# Nanobody substitutions at the interface with a DUF4326 domain-containing protein

The target was a bacterial DUF4326 domain-containing protein: MTTSVKNLKFADYEIYIGRPSIFGNPYRSGSRDENCDHYEEYFQSRIQNDSGFKRQVLTLKDKRLGCFCKPERCHGDTIVAYPEGEKSFE

The starting nanobody, numbered sequentially rather than by an antibody scheme, was: EVQLVESGGGLVRAGGSLRLSCAASLRGFPNRPYVIGWFRQDPGKEREFVAGIDSIKGFTQYPDSVKGRFTISKDNARNAVYLQMNNLKPEDTAVYYCAVEIDLDDLGDTEEYWGQGTQVTVSS

A model of the two together, with the target as the first chain:
């Protein structure tokens, strides 16, 4: 199994990751790319400094994550990379 | 037009309970999926997510700080969302806001709306 991001309107999902939720992207004011870039930095900081958040993110491994944004770029792409052991956040 | 109006706040002793209501009018977005939830904020501090429920599966989420004590529910007939808060602690003192993220179109665009907030004060 792998962790994946699904558009919740067109695919089944297990855990919602948009706003309002624990995993939501707080950056909204820029372009989609800008907001997702900001989220990557924010996510790395949260993982390093908030053990509760890290624990909750690790529970997302191998789950179908629901958002409104796919197939467009999504903050969920950042989340998926972390539970799969991606090295880009170290 | 989207309007969110919170009510049910007040003063309660530690260990007590309150039930917050969010009256939601989602006119202009009939049958669109949405996720609605509650945040709280002390003055000078960042907002904290406390509960959420989505319109499609009814899934709920809670951070560890309130899990087991707070319950979000939805009454579609009344267009209302409720936050039942049990075993309240002084650190739960905050302004509680209802917020909704609504799907606008099939292109991934969404819109976020907030209520004006209701004060909850928990005395020791």
């Amino acid at each position: 199994m792998t962790t994946s991001v699904k558009n919740l309107k067109f695919a089944d999902y297990e855990i919602y990751i948009g706003r309002p939720s624990i995993f939501g992207n707080p950056y909204r004011s820029g372009s989609r790319d800008e907001n997702c870039d900001h989220y990557e930095e924010y996510f790395q900081s949260r993982i390093q400094n908030d053990s509760g958040f890290k624990r909750q993110v690790l529970t997302l491994k191998d789950k179908r994550l629901g958002c409104f944004c796919k197939p467009e770029r999504c903050h969920g792409d950042t989340i998926v990379a972390y539970p799969e052991g991606e090295k880009s956040f170290e | 037009e989207v309007q969110l109006v919170e009510s049910g706040g007040g003063l309660v002793r530690a260990g007590g309970s309150l039930r917050l209501s969010c009256a939601a009018s989602l006119r202009g977005f009939p049958n669109r999926p949405y996720v609605i939830g509650w945040f709280r904020q002390d003055p000078g501090k960042e907002r904290e997510f406390v509960a959420g429920i989505d319109s499609i599966k009814g899934f709920t989420q809670y951070p560890d700080s309130v899990k087991g004590r707070f319950t979000i529910s939805k009454d579609n007939a009344r267009n209302a969302v409720y936050l039942q808060m049990n075993n309240l602690k002084p650190e739960d003192t905050a302004v509680y806001y209802c917020a909704v993220e609504i799907d606008l179109d099939d292109l991934g665009d969404t819109e976020e709306y907030w209520g004006q907030g209701t004060q909850v004060t928990v005395s020791s």

All structures and binding effects were predicted from computer models, not measured.

## CDR2 and CDR3 near target Tyr13, Arg19 and Arg28

Predicted binding by the Asp54Phe/Glu112Met mutant fell far below that of the starting sequence. Asp54, in CDR2, had hydrogen-bonded to target Tyr13, while Glu112, in CDR3, had formed a salt bridge with target Arg19 and rested against Arg28. Both carboxylates became hydrophobic groups, and no reliable complex emerged. Neither substitution could be blamed individually.

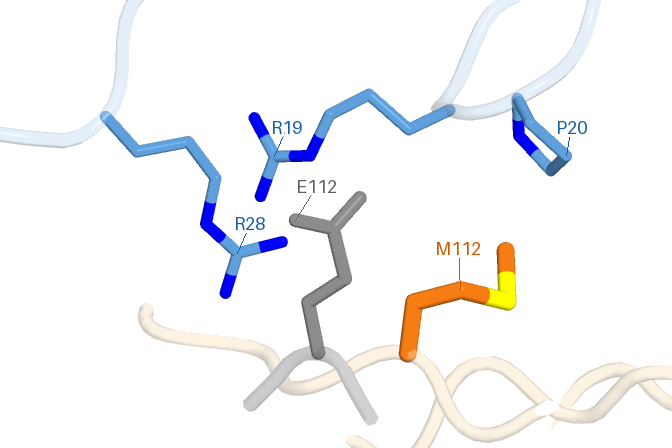
Glu112Met near target Arg19, Pro20 and Arg28, with the old side chain gray, the new one orange and target residues blue. Each close-up shows one of several predicted models, with close polar atoms joined by dashes; only those that persist from model to model count as bonds in the text.

Next came Thr110Lys in CDR3, which was predicted to hurt binding badly. Thr110 had hydrogen-bonded to target Arg28 through both backbone and side chain, and touched Phe68. The mutant could not be placed with confidence, perhaps because a long, positive side chain suited this arginine-rich surface poorly.

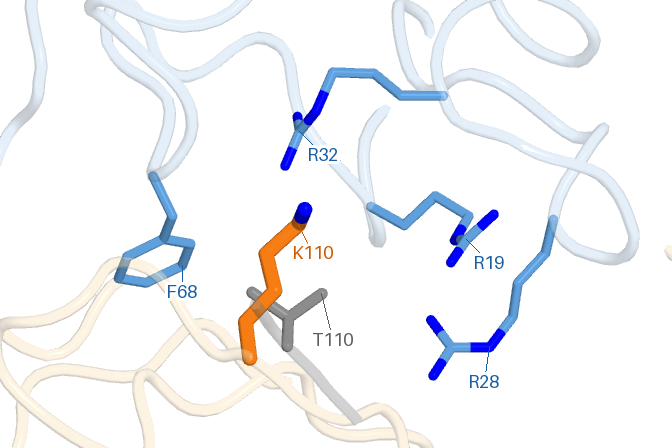
Thr110Lys near target Arg19, Arg28, Arg32 and Phe68.

Thr110Arg left the modelled binder less sticky, though the drop was smaller than with lysine. Its placement was also uncertain, consistent with the same problem of length and charge.

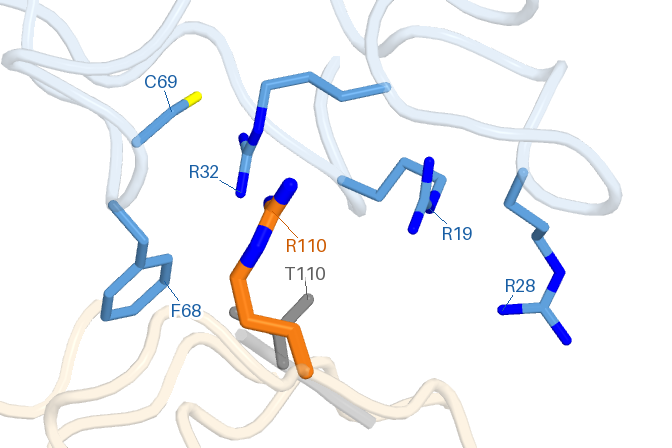
Thr110Arg near target Arg19, Arg28, Arg32 and Phe68.

## CDR1 near target Lys9, Tyr16 and Phe68

Introduced into the starting sequence, Pro33Tyr/Gly37Gln produced a predicted gain in binding. Tyr33 kept proline's contacts with target Lys9 and Phe68, now with a larger, aromatic surface. Gly37 had only grazed target Pro20, whereas Gln37 lay against Tyr16 and hydrogen-bonded to the Arg19 backbone.

The whole binder also shifted. Its Arg32 no longer sat near the like charge of target Lys9, its Gln61 reached target Ile15, and its Leu107 backbone bonded to target Arg32, although Val35 and Phe49 left target Pro20. The benefit could not be assigned to either substitution, and the double mutant became the parent sequence.

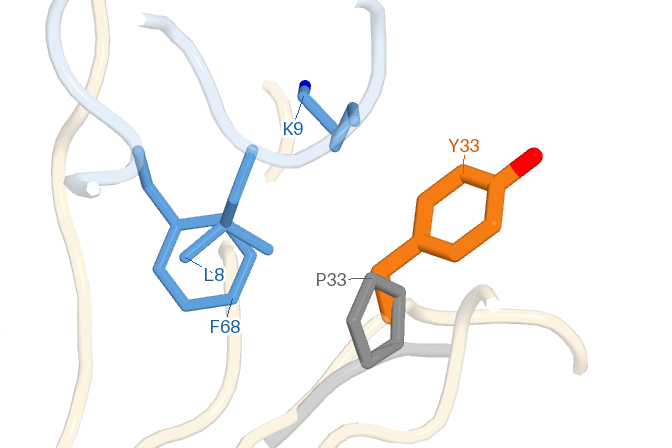
Pro33Tyr near target Leu8, Lys9 and Phe68.

## CDR2 along target Ile15 and Tyr16

Binding by the Gln61Val mutant was computed to lag far behind the parent's. Gln61 had lain against target Ile15 and hydrogen-bonded to the Tyr16 backbone. Valine is shorter and has no polar group for that bond, which may explain why no dependable binding arrangement was found.

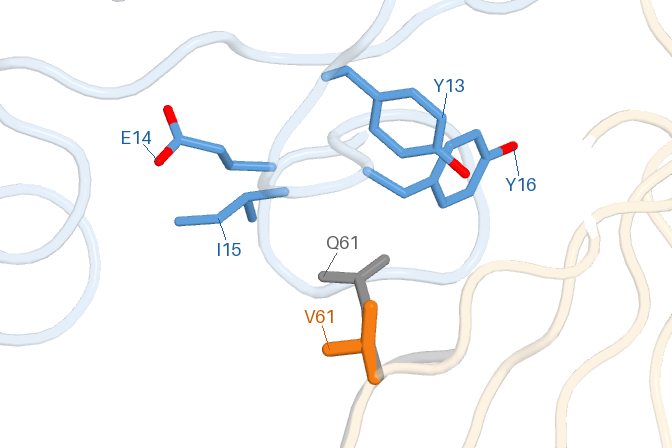
Gln61Val, laid onto the earlier design's pose, near target Tyr13, Glu14, Ile15 and Tyr16.

## CDR3 beside target Arg32 and Arg19

Asp109Ser made little difference to predicted binding. The salt bridge from Asp109 to target Arg32 dwindled to a glancing contact, suggesting that this charge pair was dispensable. Elsewhere, Asp106 replaced Asp105 as a partner for target Lys9, and Leu107 lost touch with target Glu72. The parent sequence was retained.

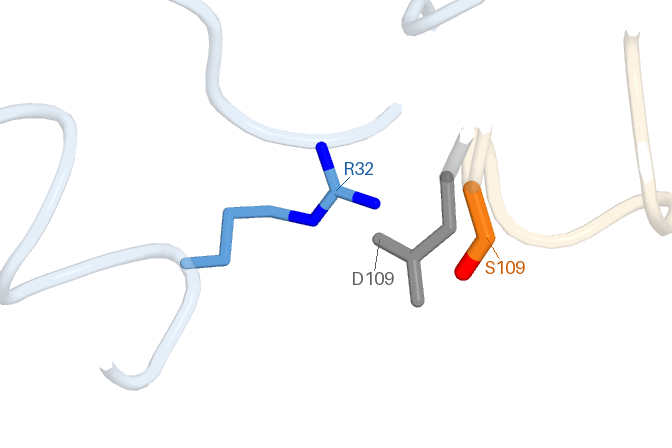
Asp109Ser near target Arg32.

Glu112Asp made the modelled binder neither more nor less sticky, and was not adopted. The shorter acid preserved the salt bridge to target Arg19 and added one to Arg28, while the links from Asp105 to target Lys9 and Leu107 to target Glu72 lapsed. Either acid seemed adequate here.

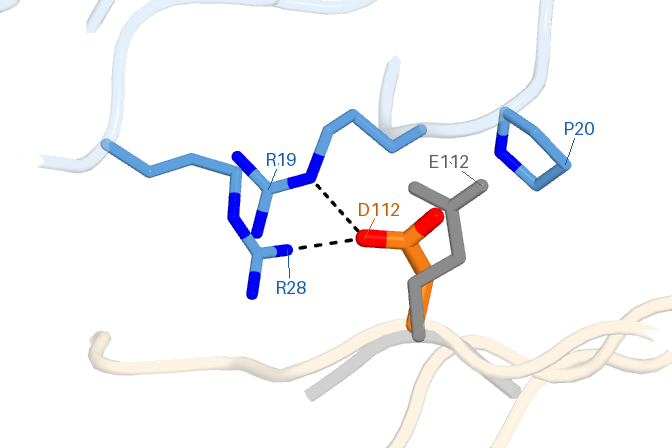
Glu112Asp near target Arg19, Pro20 and Arg28.

Placed in the parent sequence, Glu112Ile caused a large loss of predicted binding. Isoleucine nestled against target Arg19 and Pro20 but could not form the salt bridge. New hydrogen bonds from Glu101 to target Tyr16 and the Arg19 backbone did not compensate. Given the tolerance for aspartate, negative charge probably mattered more here than exact length.

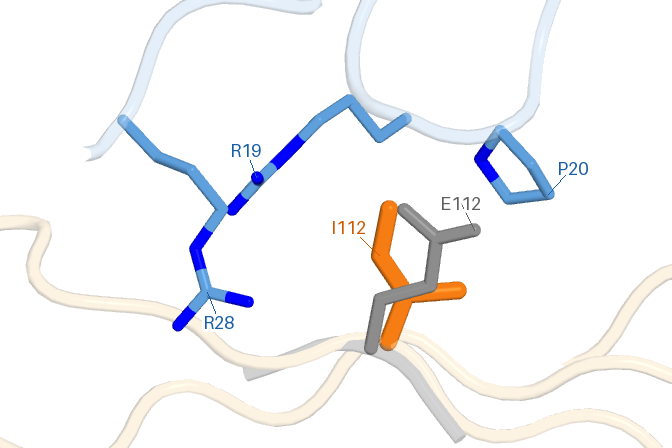
Glu112Ile near target Arg19, Pro20 and Arg28.

## CDR2 at the target Tyr16 backbone

Predicted binding by the Gln61Lys mutant trailed the parent's by a wide margin, and the complex was poorly defined. Lysine has the reach and can donate hydrogen bonds, but a charged amine was apparently no substitute for the neutral amide beside target Ile15 and Tyr16.

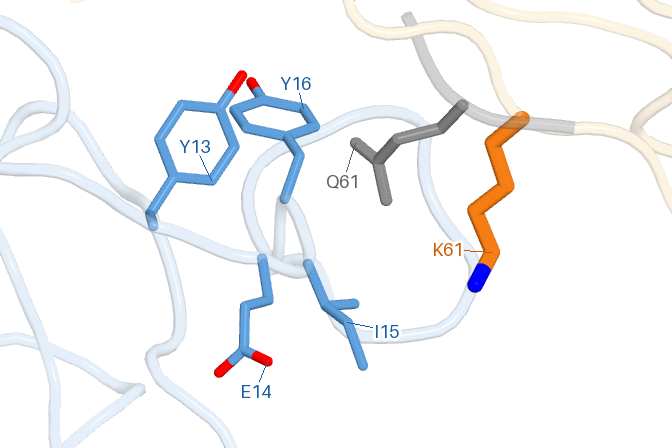
Gln61Lys near target Tyr13, Glu14, Ile15 and Tyr16.

Gln61Met was expected to weaken binding severely, again without a trustworthy complex. Methionine is close to glutamine in size and might have covered target Ile15, but it lacks the amide. Taken together, the substitutions at position 61 pointed to the hydrogen bond with the target backbone as the likely requirement.

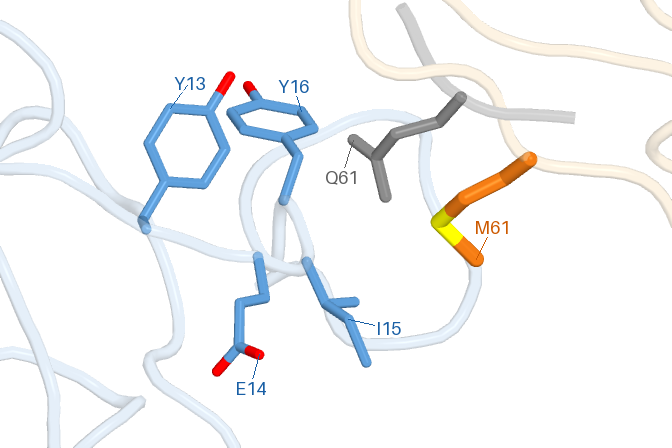
Gln61Met near target Tyr13, Glu14, Ile15 and Tyr16.

## CDR3 between target Tyr16 and Arg19

Glu101Asp made the binder stickier in the prediction and was carried forward. Glu101 had formed a salt bridge with target Arg19. Asp101 gave that up, stayed against Arg19, and both touched and hydrogen-bonded to target Tyr16, so the shorter acid may simply have fitted better. Asp106 also replaced Asp105 at target Lys9, but that exchange had appeared earlier without any benefit.

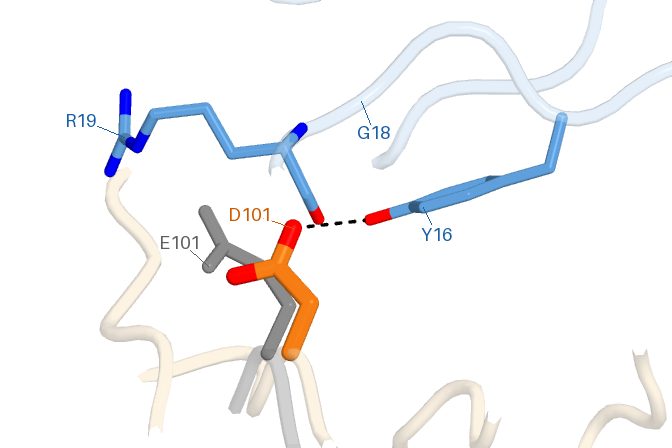
Glu101Asp near target Tyr16, Gly18 and Arg19.

## CDR2 near target Asp12 and Tyr13

Added to this parent sequence, Phe59Arg brought a predicted gain in binding and was kept. Phe59 had leaned on target Asp12 and Tyr13. Arginine retained the Tyr13 contact, formed a salt bridge with Asp12 and hydrogen-bonded to the backbone of target Leu8 and Ala11. The gain could have come from these bonds or from removing a ring beside a charged residue.

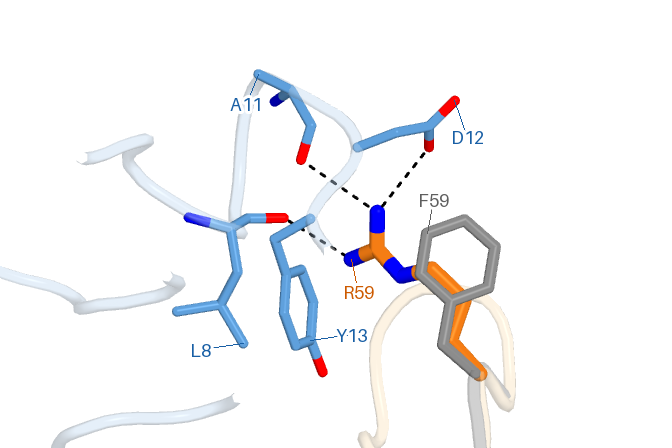
Phe59Arg near target Leu8, Ala11, Asp12 and Tyr13.

## Acidic residues facing target Lys9 and Tyr13

Computed binding by the Asp106Gly mutant fell short of the parent's. This CDR3 position exchanged its salt bridge to target Lys9 for a hydrogen bond from its own backbone. The lost charge was a plausible cause, and glycine may also have loosened the loop.

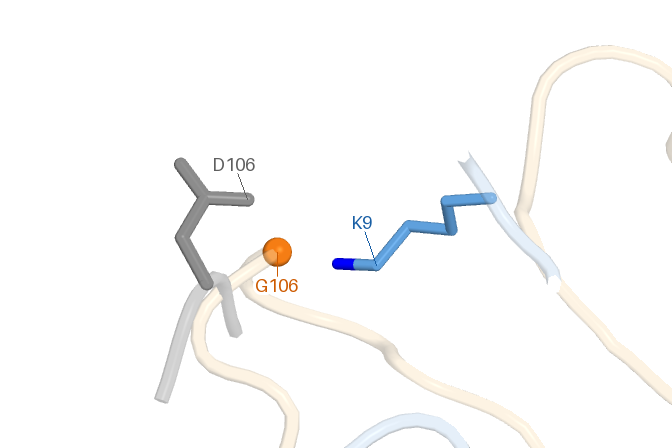
Asp106Gly near target Lys9.

Asp54Ile, in CDR2, was predicted to harm binding greatly and yielded no convincing complex. Asp54 had both touched and hydrogen-bonded to target Tyr13, and isoleucine cannot accept that bond. This single substitution supported a need for polarity that Asp54Phe/Glu112Met had left ambiguous.

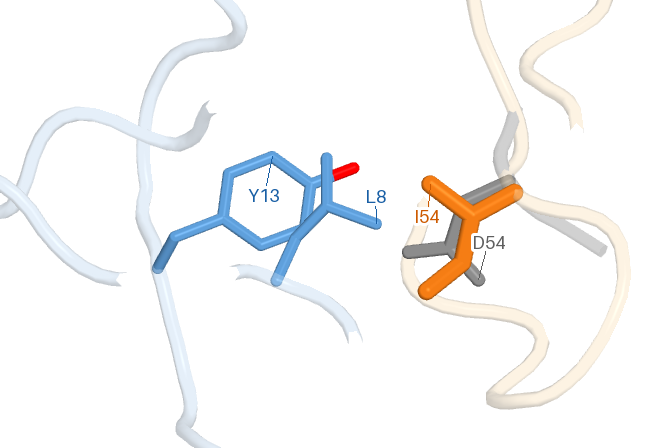
Asp54Ile near target Leu8 and Tyr13.

## CDR3 around target Phe68 to Glu72

Leu107Trp left the predicted stickiness about where it was, and leucine stayed. The backbone hydrogen bond to target Arg32 survived, and the large ring spread over target Lys70, Pro71 and Glu72, while Asp109 lost its salt bridge to Arg32. There was room for bulk here, but no net reward.

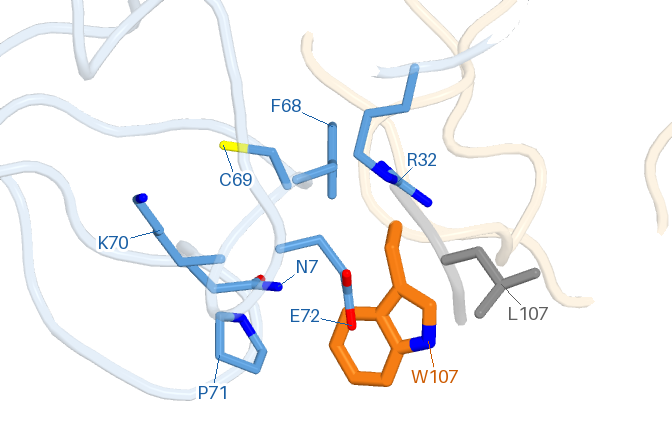
Leu107Trp near target Arg32, Lys70, Pro71 and Glu72.

In the parent sequence, Thr110Phe produced a steep loss of modelled binding. By this stage Thr110 was hydrogen-bonding to target Arg19, rather than Arg28, through both backbone and side chain. Phenylalanine kept the backbone bond and touched target Phe68 and Cys69, but lacked the hydroxyl. Ala99 also lost contact with target Pro20, and Asp101 sat less closely against target Tyr16, suggesting that the ring disturbed its neighbors.

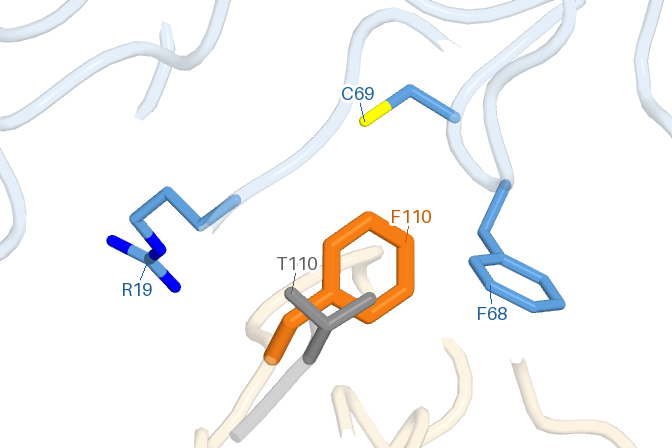
Thr110Phe near target Arg19, Phe68 and Cys69.

Predicted binding by the Thr110Glu mutant was far below the parent's. Glutamate kept the backbone bond to target Arg19, but its side chain bonded to target Tyr16 instead, and neither it nor Tyr33 touched target Phe68. With positive, negative and aromatic replacements all faring worse, the site appeared to prefer threonine's compact shape and hydroxyl.

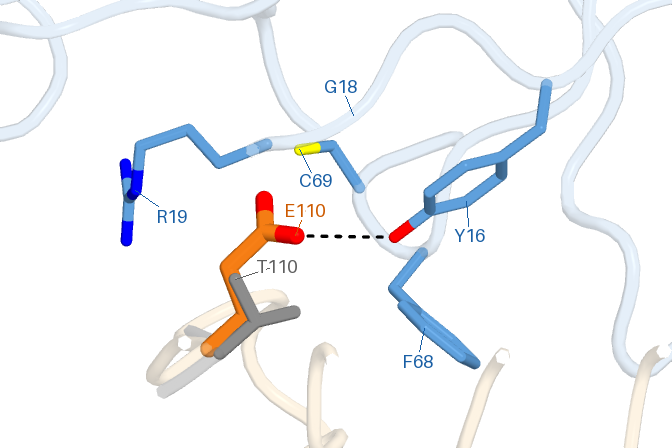
Thr110Glu near target Tyr16, Arg19 and Phe68.

## CDR2 beside target Leu8 to Tyr13

Arg59Thr hardly changed predicted binding, so arginine remained. Threonine kept only the contact with target Tyr13, giving up the Asp12 salt bridge and the backbone hydrogen bonds. Elsewhere, Asp54 gained contact with target Leu8 and Asp103 sat less closely against target Lys9. Arginine's polar network was therefore probably not essential, and its earlier benefit may have owed more to removing phenylalanine.

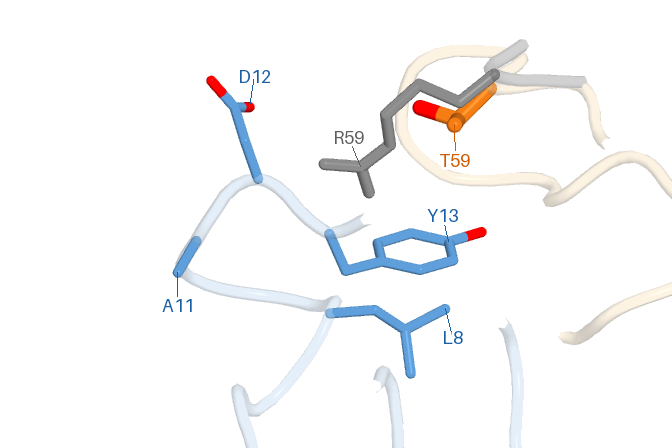
Arg59Thr near target Leu8, Ala11, Asp12 and Tyr13.

Arg59Tyr rendered the modelled binder less sticky. Tyrosine hydrogen-bonded to target Asp12 and lay against Asp12 and Tyr13, much where phenylalanine had been. Lost bonds alone did not explain the drop, since threonine had lost them too. An aromatic ring pressed against Asp12 was the likelier liability.

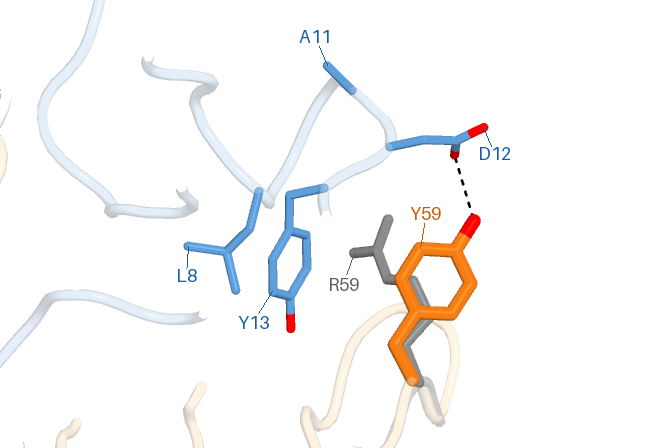
Arg59Tyr near target Leu8, Ala11, Asp12 and Tyr13.

## What the target favored

The best design carried Pro33Tyr/Gly37Gln/Phe59Arg/Glu101Asp. It had a confidently modelled interface and was predicted to bind far better than the starting nanobody.

Its sequence was: EVQLVESGGGLVRAGGSLRLSCAASLRGFPNRYYVIQWFRQDPGKEREFVAGIDSIKGRTQYPDSVKGRFTISKDNARNAVYLQMNNLKPEDTAVYYCAVDIDLDDLGDTEEYWGQGTQVTVSS

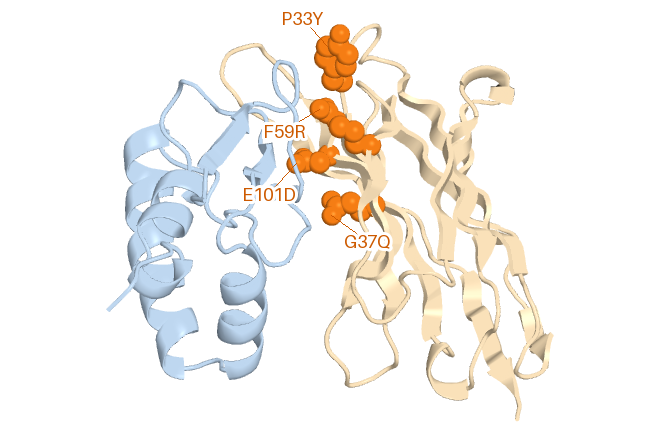
The final complex, with the target pale blue, the binder pale orange and side chains that differ from the start shown as orange spheres.

The predictions favored a binder with an acidic CDR3: aspartate at 101 against target Tyr16 and Arg19, aspartate at 106 for target Lys9, and either acid at 112 for target Arg19. Asp103 also paired with target Lys9 but was never varied. The polar contacts least tolerant of change came from Asp54 to target Tyr13, Gln61 to the target Tyr16 backbone, and Thr110 to target Arg19. Tyr33 and Gln37 were favored as a pair, although only Tyr33, against target Lys9 and Phe68, showed clear contacts in the final model.

Position 59 accepted arginine or threonine, 107 tolerated tryptophan, and 109 tolerated serine. The predictions argued against hydrophobic residues at 54, 61 and 112, lysine at 61, aromatic rings at 59, glycine at 106, and bulky or charged side chains at 110.